A binder for this site on a DUF2384 domain-containing protein from Actinomycetes faces a mixed surface, where aromatic and aliphatic side chains lie among polar groups and arginines. Covering the oily parts frees water, but any polar group covered along with them loses its water and may need a new partner.

Target sequence: MARSRQATENVRRALERDHGLLTEAEADALLGDQPRAGLVGVLRDGELRYPGFQCAGAGILSVMAPLLELARANGWDDSNVALWLFSPITSFGGSDRPMDHLDDAKALLAVAKDSFEAEW

The starting design is a helical minibinder of 88 residues: GAEELLKAFKSFAKYLAKNYPDDPKAKELRDELRHVYLLFNYVYLEEGNEEFTKELLQEFKEYIKGKKKYKSKAMEKFIEKIEEFINN

This is the structural model for those sequences.
């Protein structure tokens, strides 16, 4: 579906505009020995890139690994997680996005559990 | 409104899971319902892009209508909610 592909590309552009996209080499430098499974990846022209919102100082936000573990356990791929992070949800008052709460791991993971474990 | 359509996405997905639990094509359709549900939240609720949202939903409506194996009251109700959103 052409409109679905365009909307997905619009999200990628918004992530790049607002947070930047790290190359694989840049992401590896931040991860050190940590697995890449702890990062949300998006495709840009067939190449995997990593949105910068997941970075804090010289490392990766600690909430990312348990968030992605929860998503994958429930069949949510990285594209689903990115869309969810970037869109408003009622649990945060209807106008806030999950990505606006990355510094509150307990609250974010509780809301993620409700979202990711919903029946689909 | 938007709330009624969001509920309709989930209701149709639930119908498919209940009535076609071991059907891999029904699983693909449930995955697509989740994906477009998330796209709708982004394009409509975050971006506020009503014209593109209607184009997205019109395209998805035709995609759903092509899934003739799953023709049902649940499918027709979902299509009806898409049409109500597009036309109001």
């Amino acid at each position: 579906m052409a409109r679905s592909r365009q909307a997905t590309e619009n999200v990628r552009r918004a992530l790049e505009r607002d947070h930047g996209l790290l190359t694989e080499a840049e992401a590896d430098a931040l991860l050190g020995d940590q697995p890449r499974a702890g990062l949300v990846g998006v495709l840009r022209d067939g190449e995997l890139r990593y949105p910068g919102f997941q970075c804090a100082g010289a490392g990766i936000l600690s909430v990312m690994a348990p968030l992605l573990e929860l998503a994958r356990a429930n069949g949510w791929d990285d594209s689903n997680v990115a869309l969810w992070l970037f869109s408003p949800i009622t649990s945060f008052g209807g106008s806030d996005r999950p990505m606006d709460h990355l510094d509150d791991a307990k609250a974010l993971l509780a809301v993620a559990k409700d979202s990711f474990e919903a029946e689909w | 409104g938007a709330e009624e359509l969001l509920k309709a996405f989930k209701s149709f997905a639930k119908y498919l899971a209940k009535n076609y639990p071991d059907d891999p094509k029904a699983k693909e359709l449930r995955d697509e319902l989740r994906h477009v549900y998330l796209l709708f939240n982004y394009v409509y609720l975050e971006e506020g892009n009503e014209e593109f949202t209607k184009e997205l939903l019109q395209e998805f409506k035709e995609y759903i209508k092509g899934k003739k194996k799953y023709k049902s009251k649940a499918m027709e109700k979902f299509i009806e909610k898409i049409e109500e959103f597009i036309n109001n």

All structures and outcomes here are computed rather than measured, with each mutation's effect inferred from a predicted interface. Each design is made from, and compared with, the best one so far, called the template.

Problem: Will the target be bound less tightly after R to K at position 34, in the binder's second helix?

Solution: No, about equally tightly, the prediction says. The arginine lies against target W76 and W120 and hydrogen-bonds to N80 and the backbone of G75. Lysine, also long and positive, keeps all of this except the bond to target N80, which suggests that this bond is dispensable. The starting design remains the template.

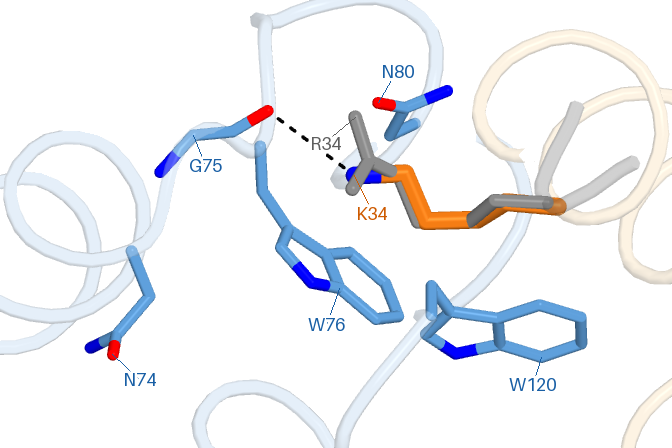
R to K at position 34, with the old side chain gray, the new one orange, and target residues including G75, W76, N80 and W120 blue. Each close-up shows one of several predicted models, with close polar atoms joined by dashes; the description keeps to bonds found in a majority of the models.

Problem: Are L to V at position 33 and L to Q at position 56, in the second and third helices, likely to make the binder stickier?

Solution: No, it is predicted to be far less sticky. Valine still reaches target W120, but glutamine only grazes target S4, where leucine rested against both R3 and S4. Losing that nonpolar cover may be the cost, though the two mutations are not tested apart. Neither is kept.

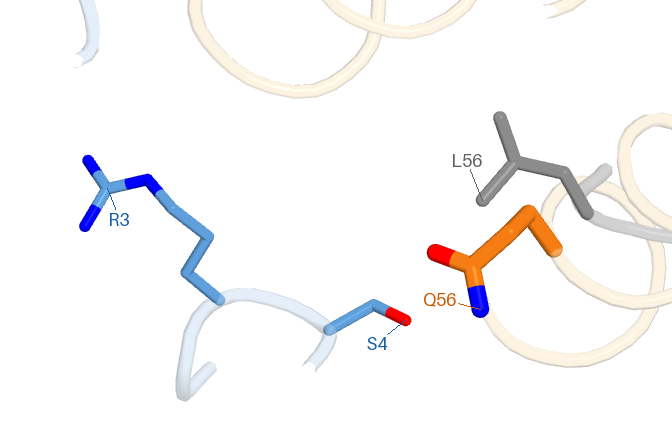
L to Q at position 56, beside target R3 and S4.

Problem: How does V to A at position 43, in the second helix, look for binding?

Solution: Unremarkable, with predicted binding about the same. Valine only brushes target A7, and alanine has no lasting contact, so there seems little to lose. The template keeps valine.

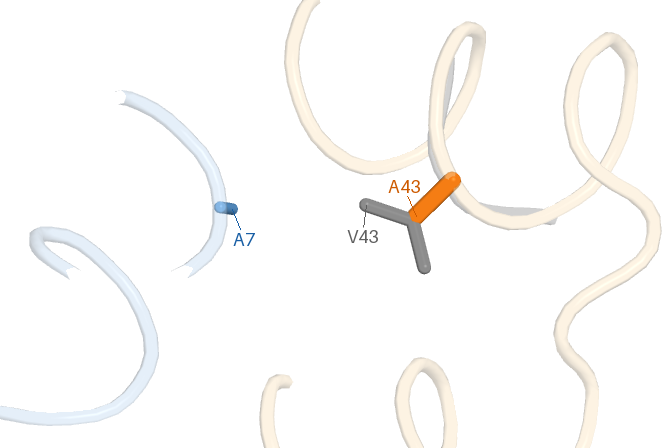
V to A at position 43, near target A7.

Problem: Evaluate L to E at position 38 with Y to Q at position 63: better binder, worse binder, or equivalent?

Solution: A far worse binder, as modelled. From the second helix, leucine nestles among target W76, N80, L83 and W84, whereas glutamate touches only L83. In the third helix, glutamine meets target M1 as tyrosine did. A charge in a largely oily pocket is the likelier culprit, but both mutations are dropped.

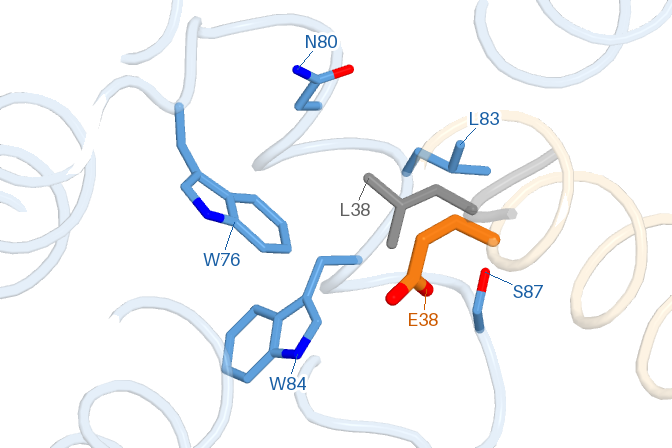
L to E at position 38, with target W76, N80, L83 and W84.

Problem: Will the target be bound less tightly after N to S at position 41, in the second helix?

Solution: Yes, less tightly in the prediction. Both side chains merely skim target S87 and P88, with serine also skimming I89. Nearby, binder R34 and L38 lose touch with target N80, but other contacts form, so the cause is unclear. Asparagine stays.

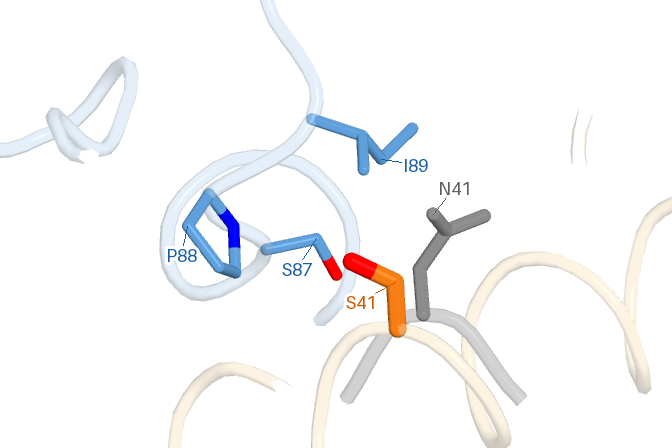
N to S at position 41, near target S87, P88 and I89.

Problem: Are L to V at position 45 and F to Y at position 52 likely to make the binder stickier?

Solution: No, it is expected to be much less sticky. Valine keeps the second helix's contact with target P88. Tyrosine, in the third helix, still lies on target R3, Q6 and A7 and adds hydrogen bonds to the backbone of R3 and A7. Binder E32 leaves target M1, but the contacts do not readily explain so large a loss. The template is unchanged.

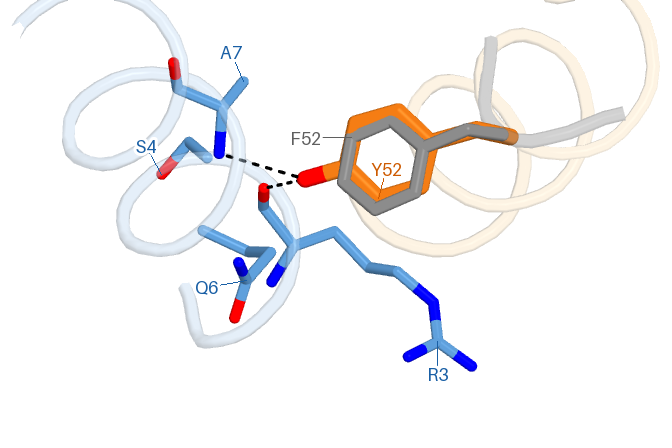
F to Y at position 52, with target R3, Q6 and A7.

Problem: How does E to I at position 46, in the second helix, look for binding?

Solution: Poor; predicted binding deteriorates. Glutamate forms a salt bridge with target R97, while isoleucine settles against target F86 and P88 instead. The new nonpolar contacts apparently do not repay the lost charge pair, and glutamate is retained.

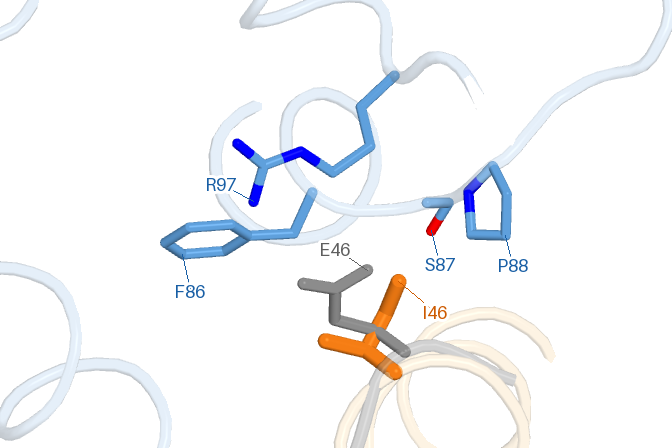
E to I at position 46, with target F86, P88 and R97.

Problem: Evaluate E to T at position 46 with E to L at position 59: better, worse, or equivalent?

Solution: Far worse in computed binding. Threonine trades the salt bridge with target R97 for a hydrogen bond to the backbone of target F86. In the third helix, binder E59 covers target M1, A2 and R3 and hydrogen-bonds to the backbone of the last two. Leucine's side chain cannot make such bonds and touches only R3. Either loss could matter, and neither mutation is kept.

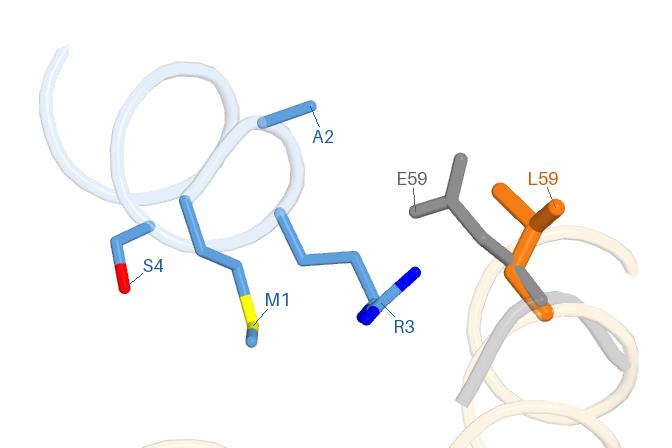
E to L at position 59, beside target M1, A2, R3 and S4.

Problem: Will the target be bound less tightly after L to Y at position 39, in the second helix?

Solution: Yes, far less tightly, as predicted. Leucine fits against target S4, A7 and L83. Tyrosine keeps the last two and hydrogen-bonds to target T8, but leaves S4. Its rigid ring may be too bulky for this space, and it is not adopted.

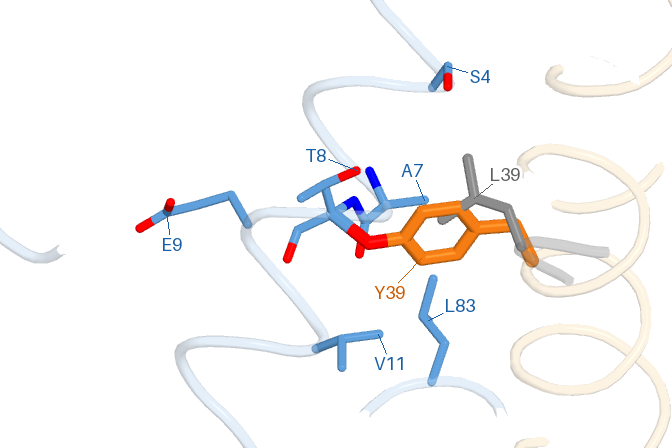
L to Y at position 39, with target S4, A7, T8 and L83.

Problem: Is Y to A at position 42, in the second helix, likely to make the binder stickier?

Solution: Yes, it is predicted to be stickier. Alanine gives up tyrosine's contacts with target N10, V11 and L83, but still touches F86 and bonds through its own backbone to S87. Binder E46 and E47 now reach target F86 too, so removing the ring may let this end of the helix seat better. This design becomes the template.

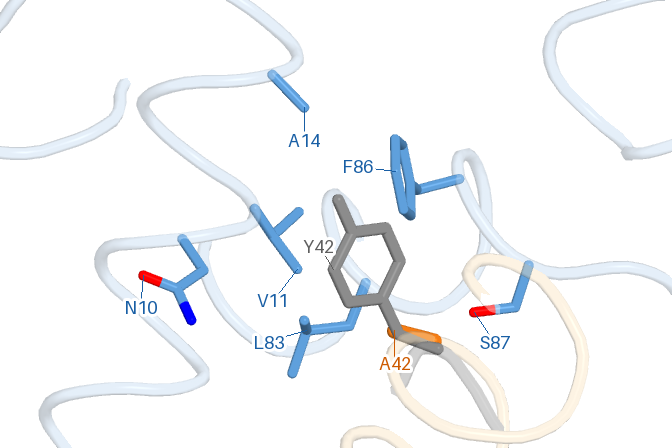
Y to A at position 42, with target N10, V11, L83, F86 and S87.

Problem: How do L to M at position 38 and E to F at position 46 look for binding?

Solution: Very poor; modelled binding deteriorates sharply. Methionine keeps most of leucine's neighbors but not target N80, and binder R34 loses its hydrogen bonds to target G75 and N80. Phenylalanine lies on target F86, P88 and R97 without glutamate's salt bridge. The lost polar pairings are plausible causes, though neither mutation can be singled out. Both are discarded.

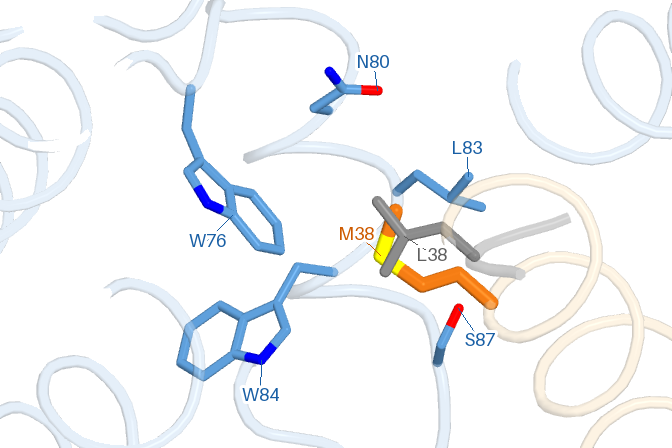
L to M at position 38, among target W76, N80, L83 and W84.

Problem: Evaluate R to S at position 34: better binder, worse binder, or equivalent?

Solution: A much worse binder, by prediction. Serine still touches target W120 but loses W76 and the hydrogen bonds to G75 and N80. Since lysine manages without target N80, failing to reach G75 and W76 probably matters more. Arginine stays.

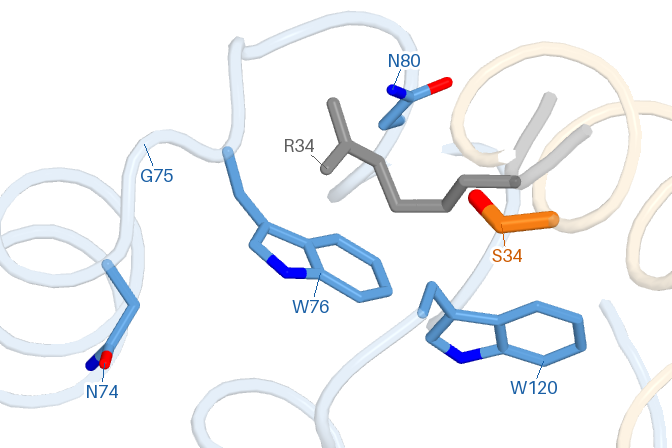
R to S at position 34, with target G75, W76, N80 and W120.

Problem: Will the target be bound less tightly after A to G at position 42?

Solution: Yes, the computed grip is far looser. The backbone bond to target S87 survives, but the contact with target F86 goes with the methyl group, and binder E47 loses F86 as well. Glycine also tends to destabilize helices, so the position seems to suit a small side chain better than a large one or none. The template keeps alanine.

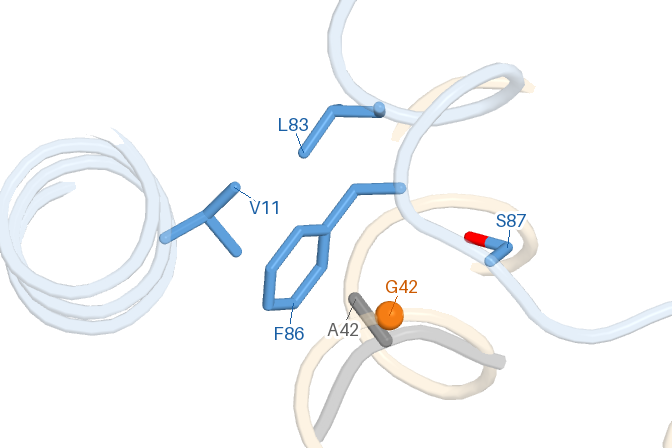
A to G at position 42, near target F86 and S87.

Problem: Is R to W at position 34 likely to make the binder stickier?

Solution: No, far less sticky is the prediction. Tryptophan lies against target W76 and W120 but makes neither of arginine's hydrogen bonds. Together with lysine and serine, this points to a need for a long, positive side chain that bonds to the backbone of target G75. The mutation is dropped.

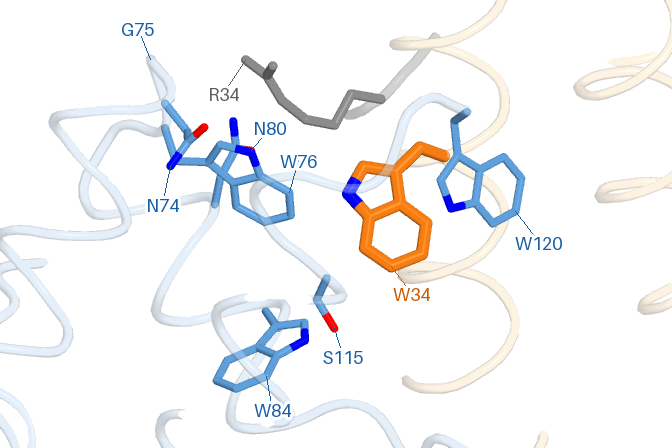
R to W at position 34, with target G75, W76, N80 and W120.

Problem: How does L to V at position 38 look for binding?

Solution: Poor; expected binding falls steeply. Valine touches target W76 and L83 but no longer N80 or W84. Being nonpolar is evidently not enough: this shorter side chain probably underfills the pocket, and it is less at home in a helix. Leucine remains.

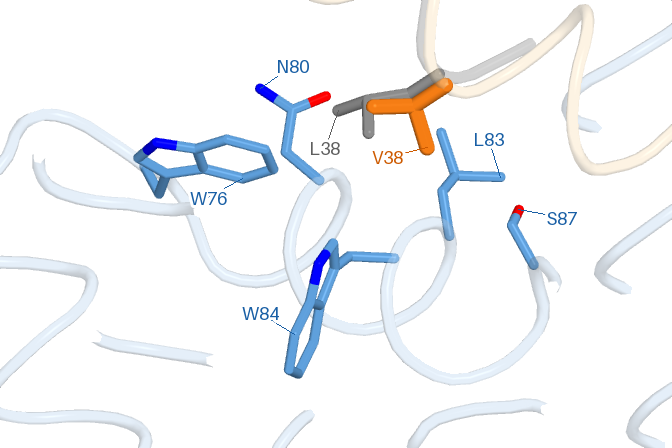
L to V at position 38, among target W76, N80, L83 and W84.

Problem: Evaluate A to V at position 17, in the first helix, with E to I at position 59: better, worse, or equivalent?

Solution: Far worse in predicted binding. Valine meets target E119 just as alanine does. Isoleucine keeps contact with target R3 but loses M1 and the bonds to the backbone of A2 and R3. This echoes leucine at the same position and suggests those bonds matter, although position 59 is never changed alone. The template stands.

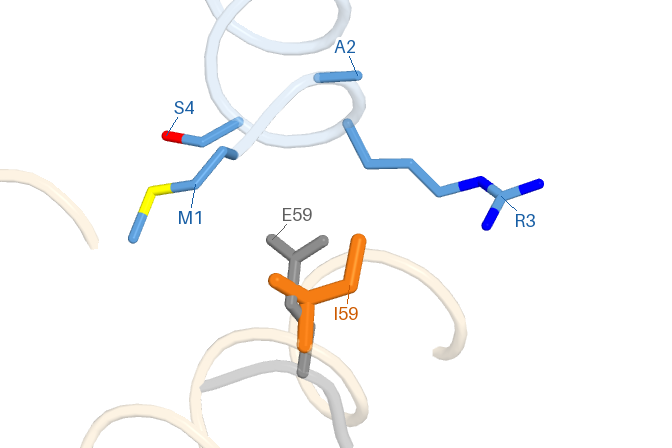
E to I at position 59, beside target M1, A2, R3 and S4.

Problem: Will the target be bound less tightly after L to Q at position 39 and F to I at position 60?

Solution: No, more tightly, according to the prediction. Glutamine keeps leucine's contacts with target S4, A7 and L83 and adds hydrogen bonds to T8 and to both the side chain and backbone of S4. Binder H35 gains a bond to target N80, while isoleucine, in the third helix, touches target M1 as phenylalanine did. A slim, flexible amide may satisfy these polar groups where tyrosine fits badly, but the gain belongs to the pair. Both mutations are carried forward.

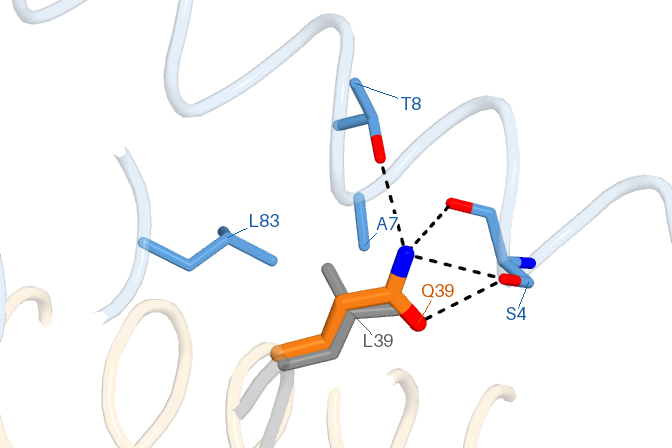
L to Q at position 39, with target S4, A7, T8 and L83.

This design is the best overall, with a confidently modelled interface and predicted binding far better than at the start. It carries L to Q at position 39, Y to A at position 42 and F to I at position 60.

Final sequence: GAEELLKAFKSFAKYLAKNYPDDPKAKELRDELRHVYLQFNAVYLEEGNEEFTKELLQEIKEYIKGKKKYKSKAMEKFIEKIEEFINN

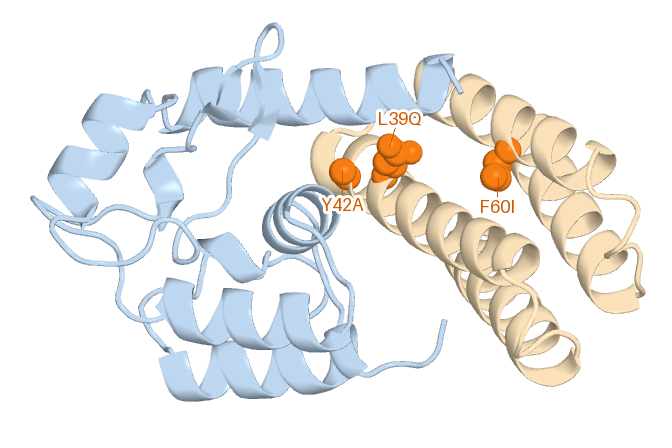
The final complex, with the target pale blue, the binder pale orange and the side chains that differ from the start as orange spheres.

The predictions favor a binder whose second helix offers a long, positive side chain at 34 for target G75 and W76, and leucine at 38 for the pocket lined by target W76, L83 and W84. Further along, they favor alanine at 42 against target F86 and glutamate at 46 opposite target R97. Glutamine at 39, facing target S4 and T8, is favored in combination with isoleucine at 60.

In the third helix, binder F52, L56 and E59 hold the target's first residues and seem worth keeping, though that evidence comes from paired mutations. Binder F9, K10, A13, R30 and Y37 surround target W120 but are untested.

The predictions argue against serine or tryptophan at 34, a shorter or probably a charged residue at 38, tyrosine at 39, serine at 41, glycine at 42, and nonpolar replacements for the glutamates at 46 and probably 59. They appear to reward side chains of fitting size with well-placed polar partners more than added contact alone.